# A minibinder on the helical face of a Moranbacteria cation-binding protein

The starting design was a 93-residue minibinder that laid its helices 1 and 4 against a cation-binding protein from Candidatus Moranbacteria. All structures and binding outcomes here were computed predictions, not laboratory measurements.

Target, possibly one domain of the protein: MSKPSQVLMDEHVYILKVIGALNHECHALSAKKPLNKKFFSDSIDFIRNFADKFHHAKEEKIFFVEFYNNAHKAHCNPVDQMLVEHDMGRGYVKGLAEALEAENMREIIDNSLLYANLLKEHIFKEDSILYPMADELFDQKTQDEIAEKFSKVEKEEFGEEFINKYLAFAEEAEKRKNKN

Starting binder: SLDAELDENFKAALGLLFEVQDGIPGLSGKMRRMLRRIRRMARRTGSRDLRRVRRILRNLLRAHERGEPVNFEESKEMAALIHKMRREIAARQ

The predicted pose of the binder on its target:
């Protein structure tokens, strides 16, 4: 049975696939290839719904709340910085969406690469430092309570069809990157 | 015990790595103290992994003092090595 931290880390795998594809498409655009509006639009949709409303909301409303309650036991308290970075990411996505609507190639590339680089480093800090630290701070009761709350969000607020749609997009995005 | 001492220093090293990755200023003293601890542990254990962590932390310190971006791939390697060694300690218990 997967711990809450493992659930979140598994979701990071899919976010990283989309970020990698986003980087790839930015390089194509820099090389003067035609703008793939559908890909960027679908990526914005993925980021806003899967990475933010689904994934980051579970962190912000559930996982980080419990971390904050136990932070006095940790060697550092990373939560405030992670929340800042979630907000920075939202800003880059807004910039990307505006740039895409205007078909401003430079701004599409800049916002996409800023987002991708931010999230790559953000996920490293979570996977390698924050989540392992949380697992040491949380007793089994806390872990079980978080897992129950995650399950309710996943089943009652979003559902299997929502989740499978975005996992499939991430898989397809990675396959397209690897073909080129 | 030595394993308990190692594990506490590994947790502290991960916390320091997070702060370095965040760009917190003024970490040179804290990083030098951790370097001394890691060097001592490497000598006591003969661990190649600890020697590699020491080299990475020294590189991170140099970048920090120069106001330069830290090497992301080395930061990932340092974290991976520390987790590996922590798993080895857990397996002995």

From helix 1, Leu14, Leu17 and Phe18 gathered around target Ile129, while Gln21 and Asp22 met target Lys125. From helix 4, Phe72, Ser75, Lys76 and Ala79 lay against target Phe124, and His83 and Arg86 reached target Pro132 and Glu136, respectively. Each variant was made from, and compared with, the best design so far, called the parent.

## The edges and helix 4

The first variant combined Lys11→Glu with Arg86→Lys. Lys11 had rested on target His75, and Arg86 had formed a salt bridge with target Glu136. It ranked far worse than the parent. Lys86 kept the bridge and Glu11 still touched His75, but the new carboxylate sat close to Glu136. Repulsion was a plausible cause, although neither swap was tested alone.

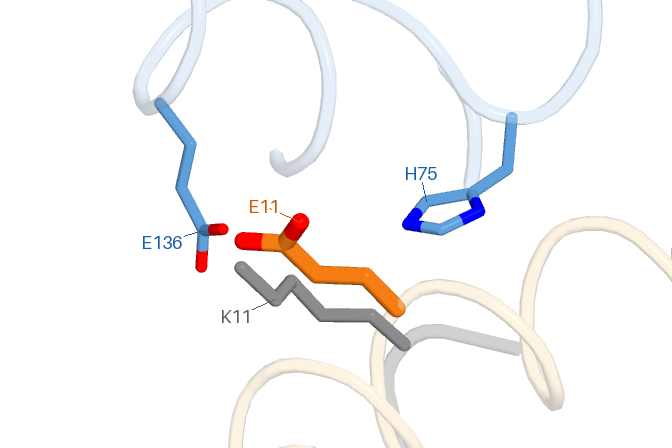
Lys11→Glu beside target His75 and Glu136, with the old side chain gray, the new one orange and target residues blue. In every panel, a dashed line is a polar contact in that particular model; the text counts only contacts that most of the models share.

Phe72→Asn and His83→Trp came next. Phe72 had packed on target Lys120, Glu121 and Phe124, while His83 had touched target Pro132 and hydrogen-bonded to the backbone of target Ser128. Predicted affinity was lower. Trp83 preserved both interactions and added target Met133, but Asn72 found no steady partner, and binder Leu14 and Ala79 lost their contacts. The extra packing probably could not make up for these losses.

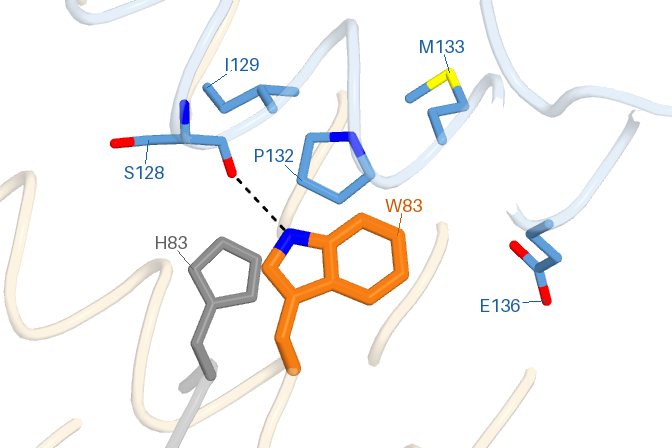
His83→Trp with target Ser128, Ile129, Pro132, Met133 and Glu136.

Ala12→Leu was paired with Ser75→Glu. Ala12 had only grazed target His75, and Ser75 had sat against target Phe124. This was a poorer predicted binder. Leu12 now packed on His75 and Glu75 stayed on Phe124, from which binder Gln21 withdrew. A carboxylate against a nonpolar ring may have been costly, but the two swaps could not be separated.

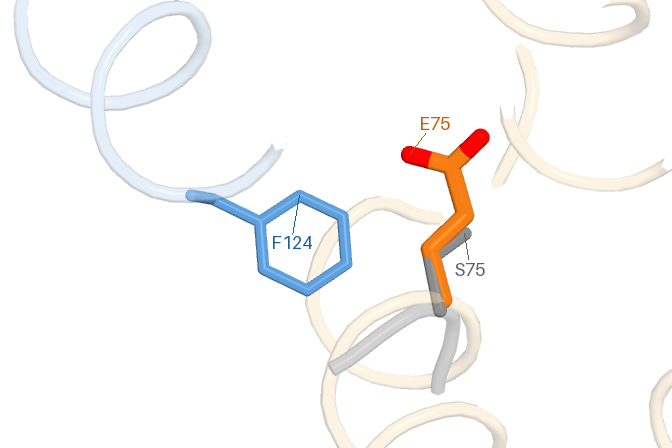
Ser75→Glu next to target Phe124.

## Around target Ile129 and Phe124

Phe18→Val changed a side chain that had spanned target Pro78, Met82, Lys125 and Ile129. The variant ranked far worse. Val18 reached only Ile129. Since this swap was made alone, it suggested that hydrophobicity was not enough here: the side chain also needed the reach to bridge neighbouring target helices.

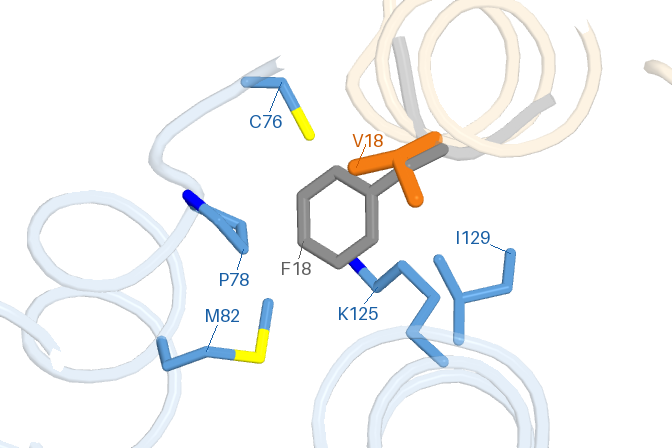
Phe18→Val among target Cys76, Pro78, Met82, Lys125 and Ile129.

Leu17→Ser and Ser75→Ala altered residues that had packed on target Ile129 and Phe124, respectively. Predicted affinity fell steeply. Ser17 made no lasting contact, and Ala75 scarcely brushed Phe124. Both swaps shrank a side chain, and together they probably left the hydrophobic patch poorly covered.

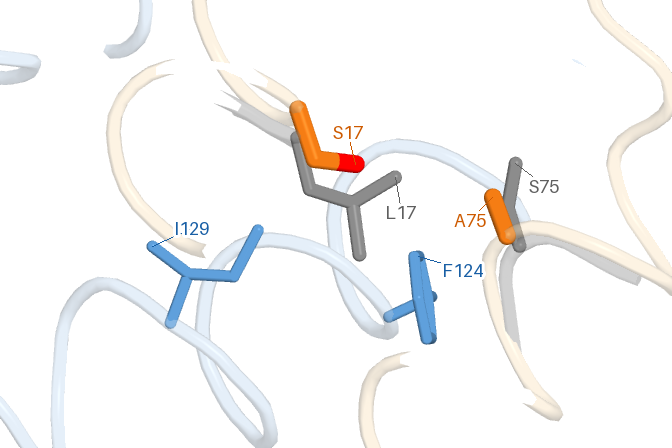
Leu17→Ser and Ser75→Ala with target Phe124 and Ile129.

Leu17→Trp, on its own, put a large ring where leucine had met target Ile129. It too was a much poorer predicted binder. Trp17 touched target Phe124 and Lys125 as well as Ile129, but binder Gln21 left Phe124 and Lys125 for target Gln81, and binder Asp22 lost its packing on Gln81. The indole seemed to win its contacts by crowding out its neighbours.

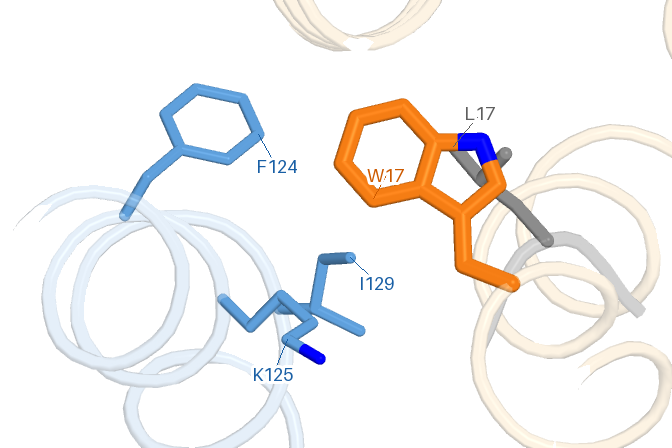
Leu17→Trp with target Phe124, Lys125 and Ile129, the old binder laid onto the new pose.

Lys11→Arg and Phe72→Trp enlarged the residue on target His75 and the ring on target Lys120, Glu121 and Phe124. The pair ranked far below the parent. Trp72 kept the same partners, while Arg11 moved from His75 to target Glu136. Binder Asp7 also came near that glutamate, and binder Leu14 lost target Ile129. These shifts hinted at a displaced helix 1, without clearly explaining so large a drop.

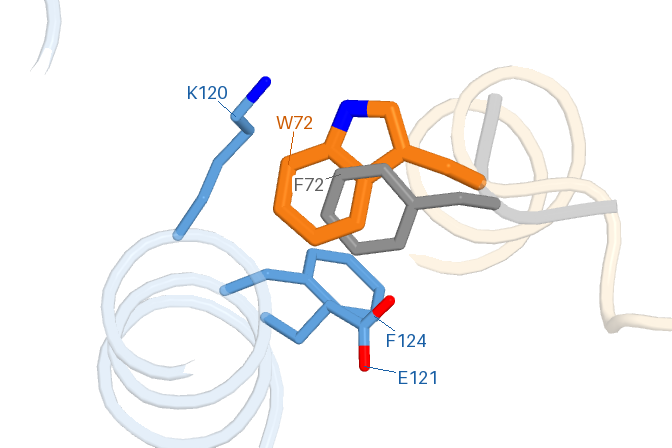
Phe72→Trp against target Lys120, Glu121 and Phe124.

## Near target Lys125, and the binder's supporting structure

Gln21→Phe was made together with Asp22→Glu. Gln21 had packed on target Phe124 and Lys125. Asp22 had touched target Gln81 and formed a salt bridge with Lys125, but lay near the like-charged target Glu85. The variant ranked better and became the parent. Phe21 kept the glutamine's partners and added target Glu121, whereas Glu22 touched only Gln81, shedding both the bridge and the repulsion. Binder Leu14 lost target Ile129. A phenyl ring should suit Phe124 and the aliphatic stem of Lys125, though either swap could have contributed.

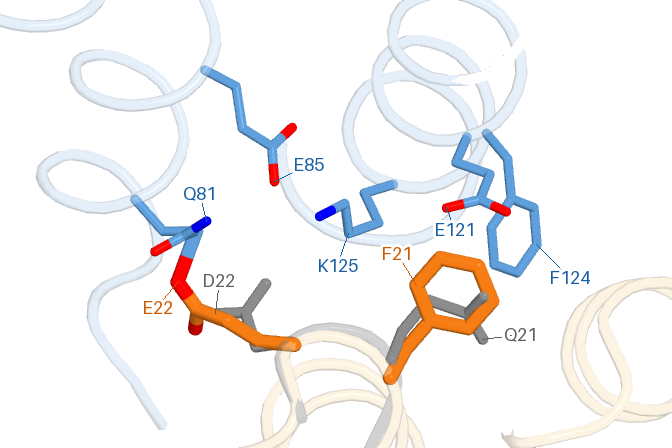
Gln21→Phe and Asp22→Glu with target Gln81, Glu85, Glu121, Phe124 and Lys125.

Leu60→Gln changed a helix 3 residue with no steady target contact. Predicted affinity was far lower. The binder adopted a different pose, in which Gln60 packed on target Phe124 and Ser128 and hydrogen-bonded to the Ser128 backbone. Leu60 may have supported the binder's own fold, so that a polar replacement unsettled the whole binding surface.

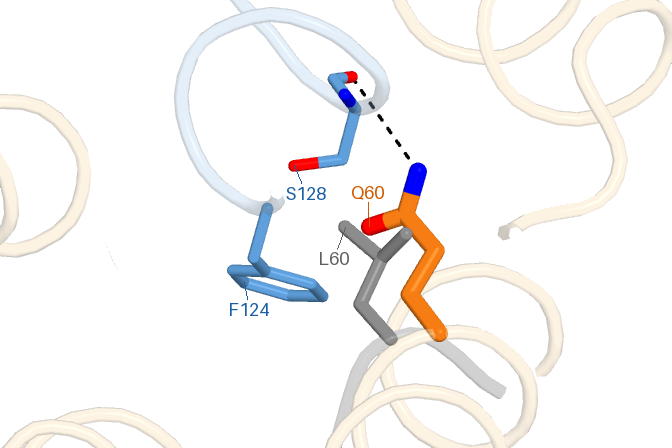
Leu60→Gln with target Phe124 and Ser128, the old binder laid onto the new pose.

Asn71→Ser lay in the loop just before binder Phe72, where asparagine had also made no steady target contact. The result was a better predicted binder, and the swap was carried forward. Ser71 stayed off the target too, so the contacts did not explain the gain.

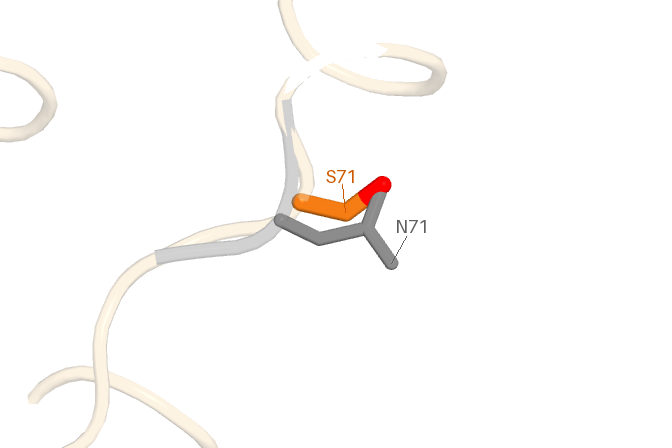
Asn71→Ser, with no target residue near enough to be drawn.

Ser75→Leu and Lys76→Glu replaced neighbouring residues that had both lain on target Phe124. This variant ranked worse. Both new side chains still touched the ring, and binder Phe18 and Glu22 even gained interactions with target Gln81. The contacts offered no clear cause, though added bulk at 75 or the reversed charge at 76 may have been unfavourable.

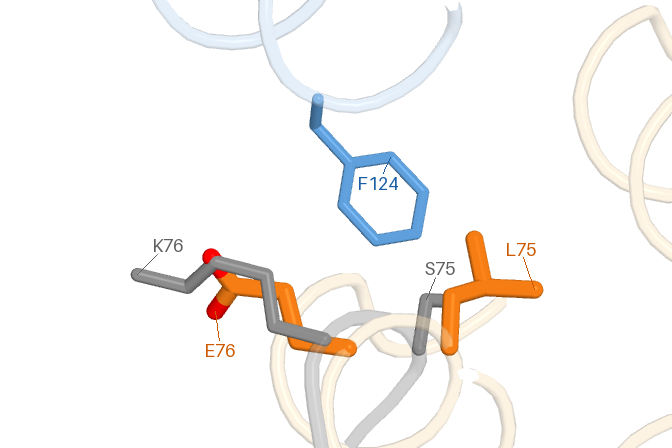
Ser75→Leu and Lys76→Glu beside target Phe124.

## Along helix 1

Glu22→Ser followed. In the model of the current parent, Glu22 had packed on target Gln81 and Lys125, forming a salt bridge with the lysine while lying close to target Glu85. Predicted affinity rose, making this the new parent. Ser22 kept Gln81 and hydrogen-bonded to Lys125, so a neutral hydroxyl probably satisfied the lysine without repelling Glu85. Further along, binder Glu8 and Ala12 engaged target His75 and binder Leu14 regained target Ile129, while binder Lys11 lost a salt bridge with target Glu136.

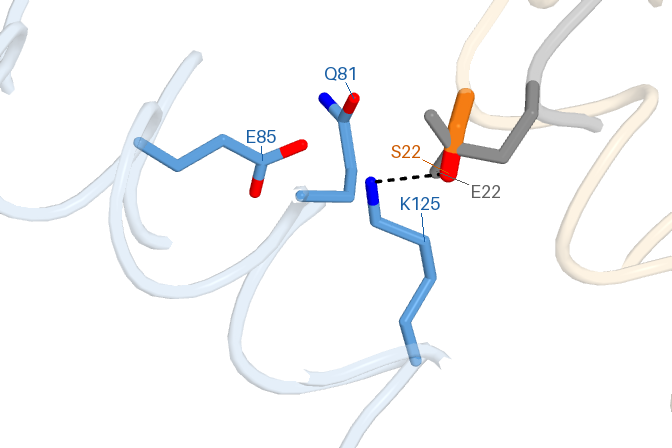
Glu22→Ser with target Gln81, Glu85 and Lys125.

Lys11→Leu was combined with Leu17→Phe. Lys11 had by then only skimmed target His75 and Glu136, and Leu17 had remained on target Ile129. The variant was a poorer predicted binder. Leu11 packed on target Met133, Glu136 and Leu137, and Phe17 added target Phe124, but binder Glu8 lost its hydrogen bond to His75. As with tryptophan, a ring at 17 may have been too bulky, although Leu11 could also have been responsible.

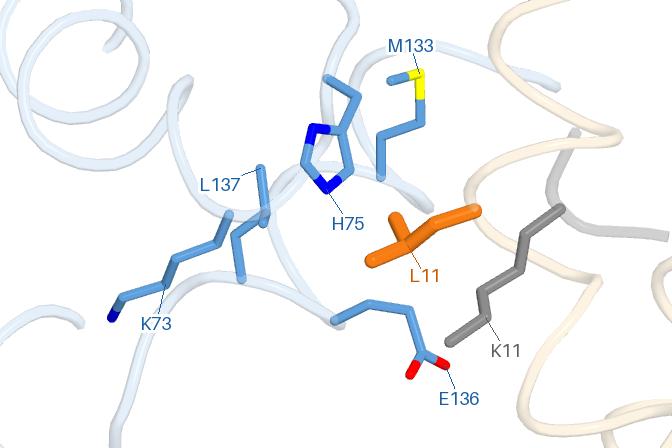
Lys11→Leu with target Lys73, His75, Met133, Glu136 and Leu137.

Ser22→Lys replaced the hydroxyl that had touched target Gln81 and hydrogen-bonded to target Lys125. It ranked far worse. Lys22 kept only Gln81. Binder Lys11 recovered its bridge to target Glu136, but binder Glu8, Ala12 and Leu14 lost their contacts. With a target lysine and glutamate both nearby, this position seemed to suit a small neutral group better than either charge.

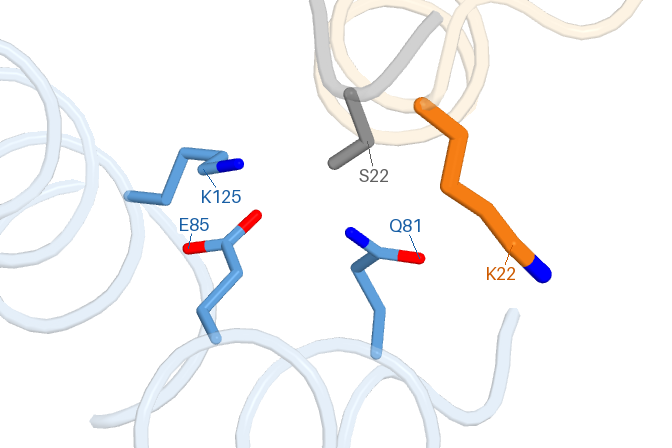
Ser22→Lys with target Gln81, Glu85 and Lys125.

Phe18→Met and Phe72→Thr removed the ring on target Pro78, Gln81, Met82, Lys125 and Ile129 along with the one on target Lys120, Glu121 and Phe124. Predicted affinity was much lower. The pose changed, with Met18 on target Cys76 and Met133, and Thr72 hydrogen-bonded to target Gln6. The rings had probably helped fix the binder's orientation, though their separate shares were not resolved.

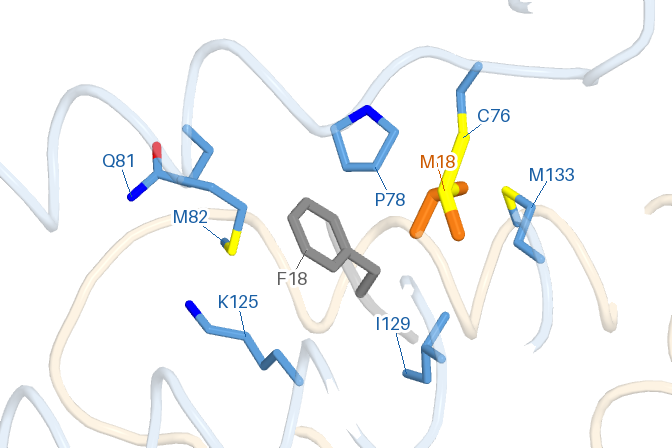
Phe18→Met with target Cys76, Pro78, Gln81, Met82, Lys125, Ile129 and Met133.

## The complex as a whole

The best design was the Glu22→Ser variant, which differed from the start by Gln21→Phe, Asp22→Ser and Asn71→Ser. It ranked far better than the starting design, and its interface was predicted with confidence.

Final binder: SLDAELDENFKAALGLLFEVFSGIPGLSGKMRRMLRRIRRMARRTGSRDLRRVRRILRNLLRAHERGEPVSFEESKEMAALIHKMRREIAARQ

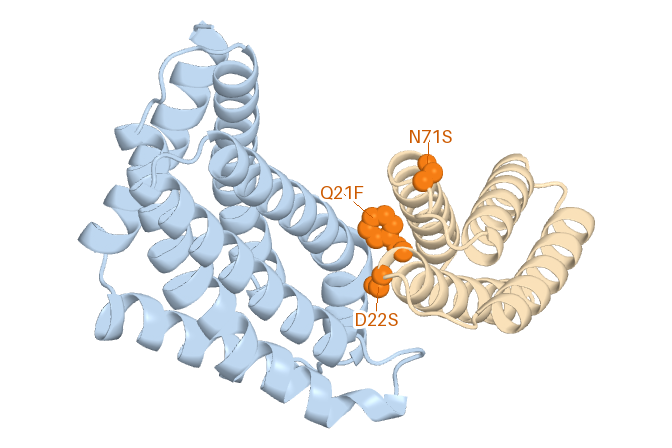
The final complex, with the target pale blue, the binder pale orange and the side chains that differ from the start as orange spheres.

## What this target wanted from a binder

The predictions favoured close-fitting hydrophobic cover of target Phe124, Ile129 and the stem of Lys125. On the binder, that meant phenylalanine at 18 to span the target helices, leucine at 17, and probably phenylalanine at 21 and 72, with small side chains at 75 and 79 against target Phe124.

At the polar edges, they favoured a small neutral hydrogen-bonding residue at binder position 22, near target Lys125 and Glu85. The best design also retained hydrogen bonds from binder Glu8 to target His75 and from binder His83 to the target Ser128 backbone, plus the salt bridge from binder Arg86 to target Glu136, though none was tested in isolation. Away from the interface, leucine was preferred at 60 and serine at 71.

The predictions argued against shrinking binder residue 18, placing tryptophan at 17, charging 22 or putting glutamine at 60. Less certainly, they disfavoured a small residue at 72, a bulky one at 75 and an acid near target Glu136. Extra contacts were no guide on their own, since larger side chains often gained them while their neighbours lost theirs.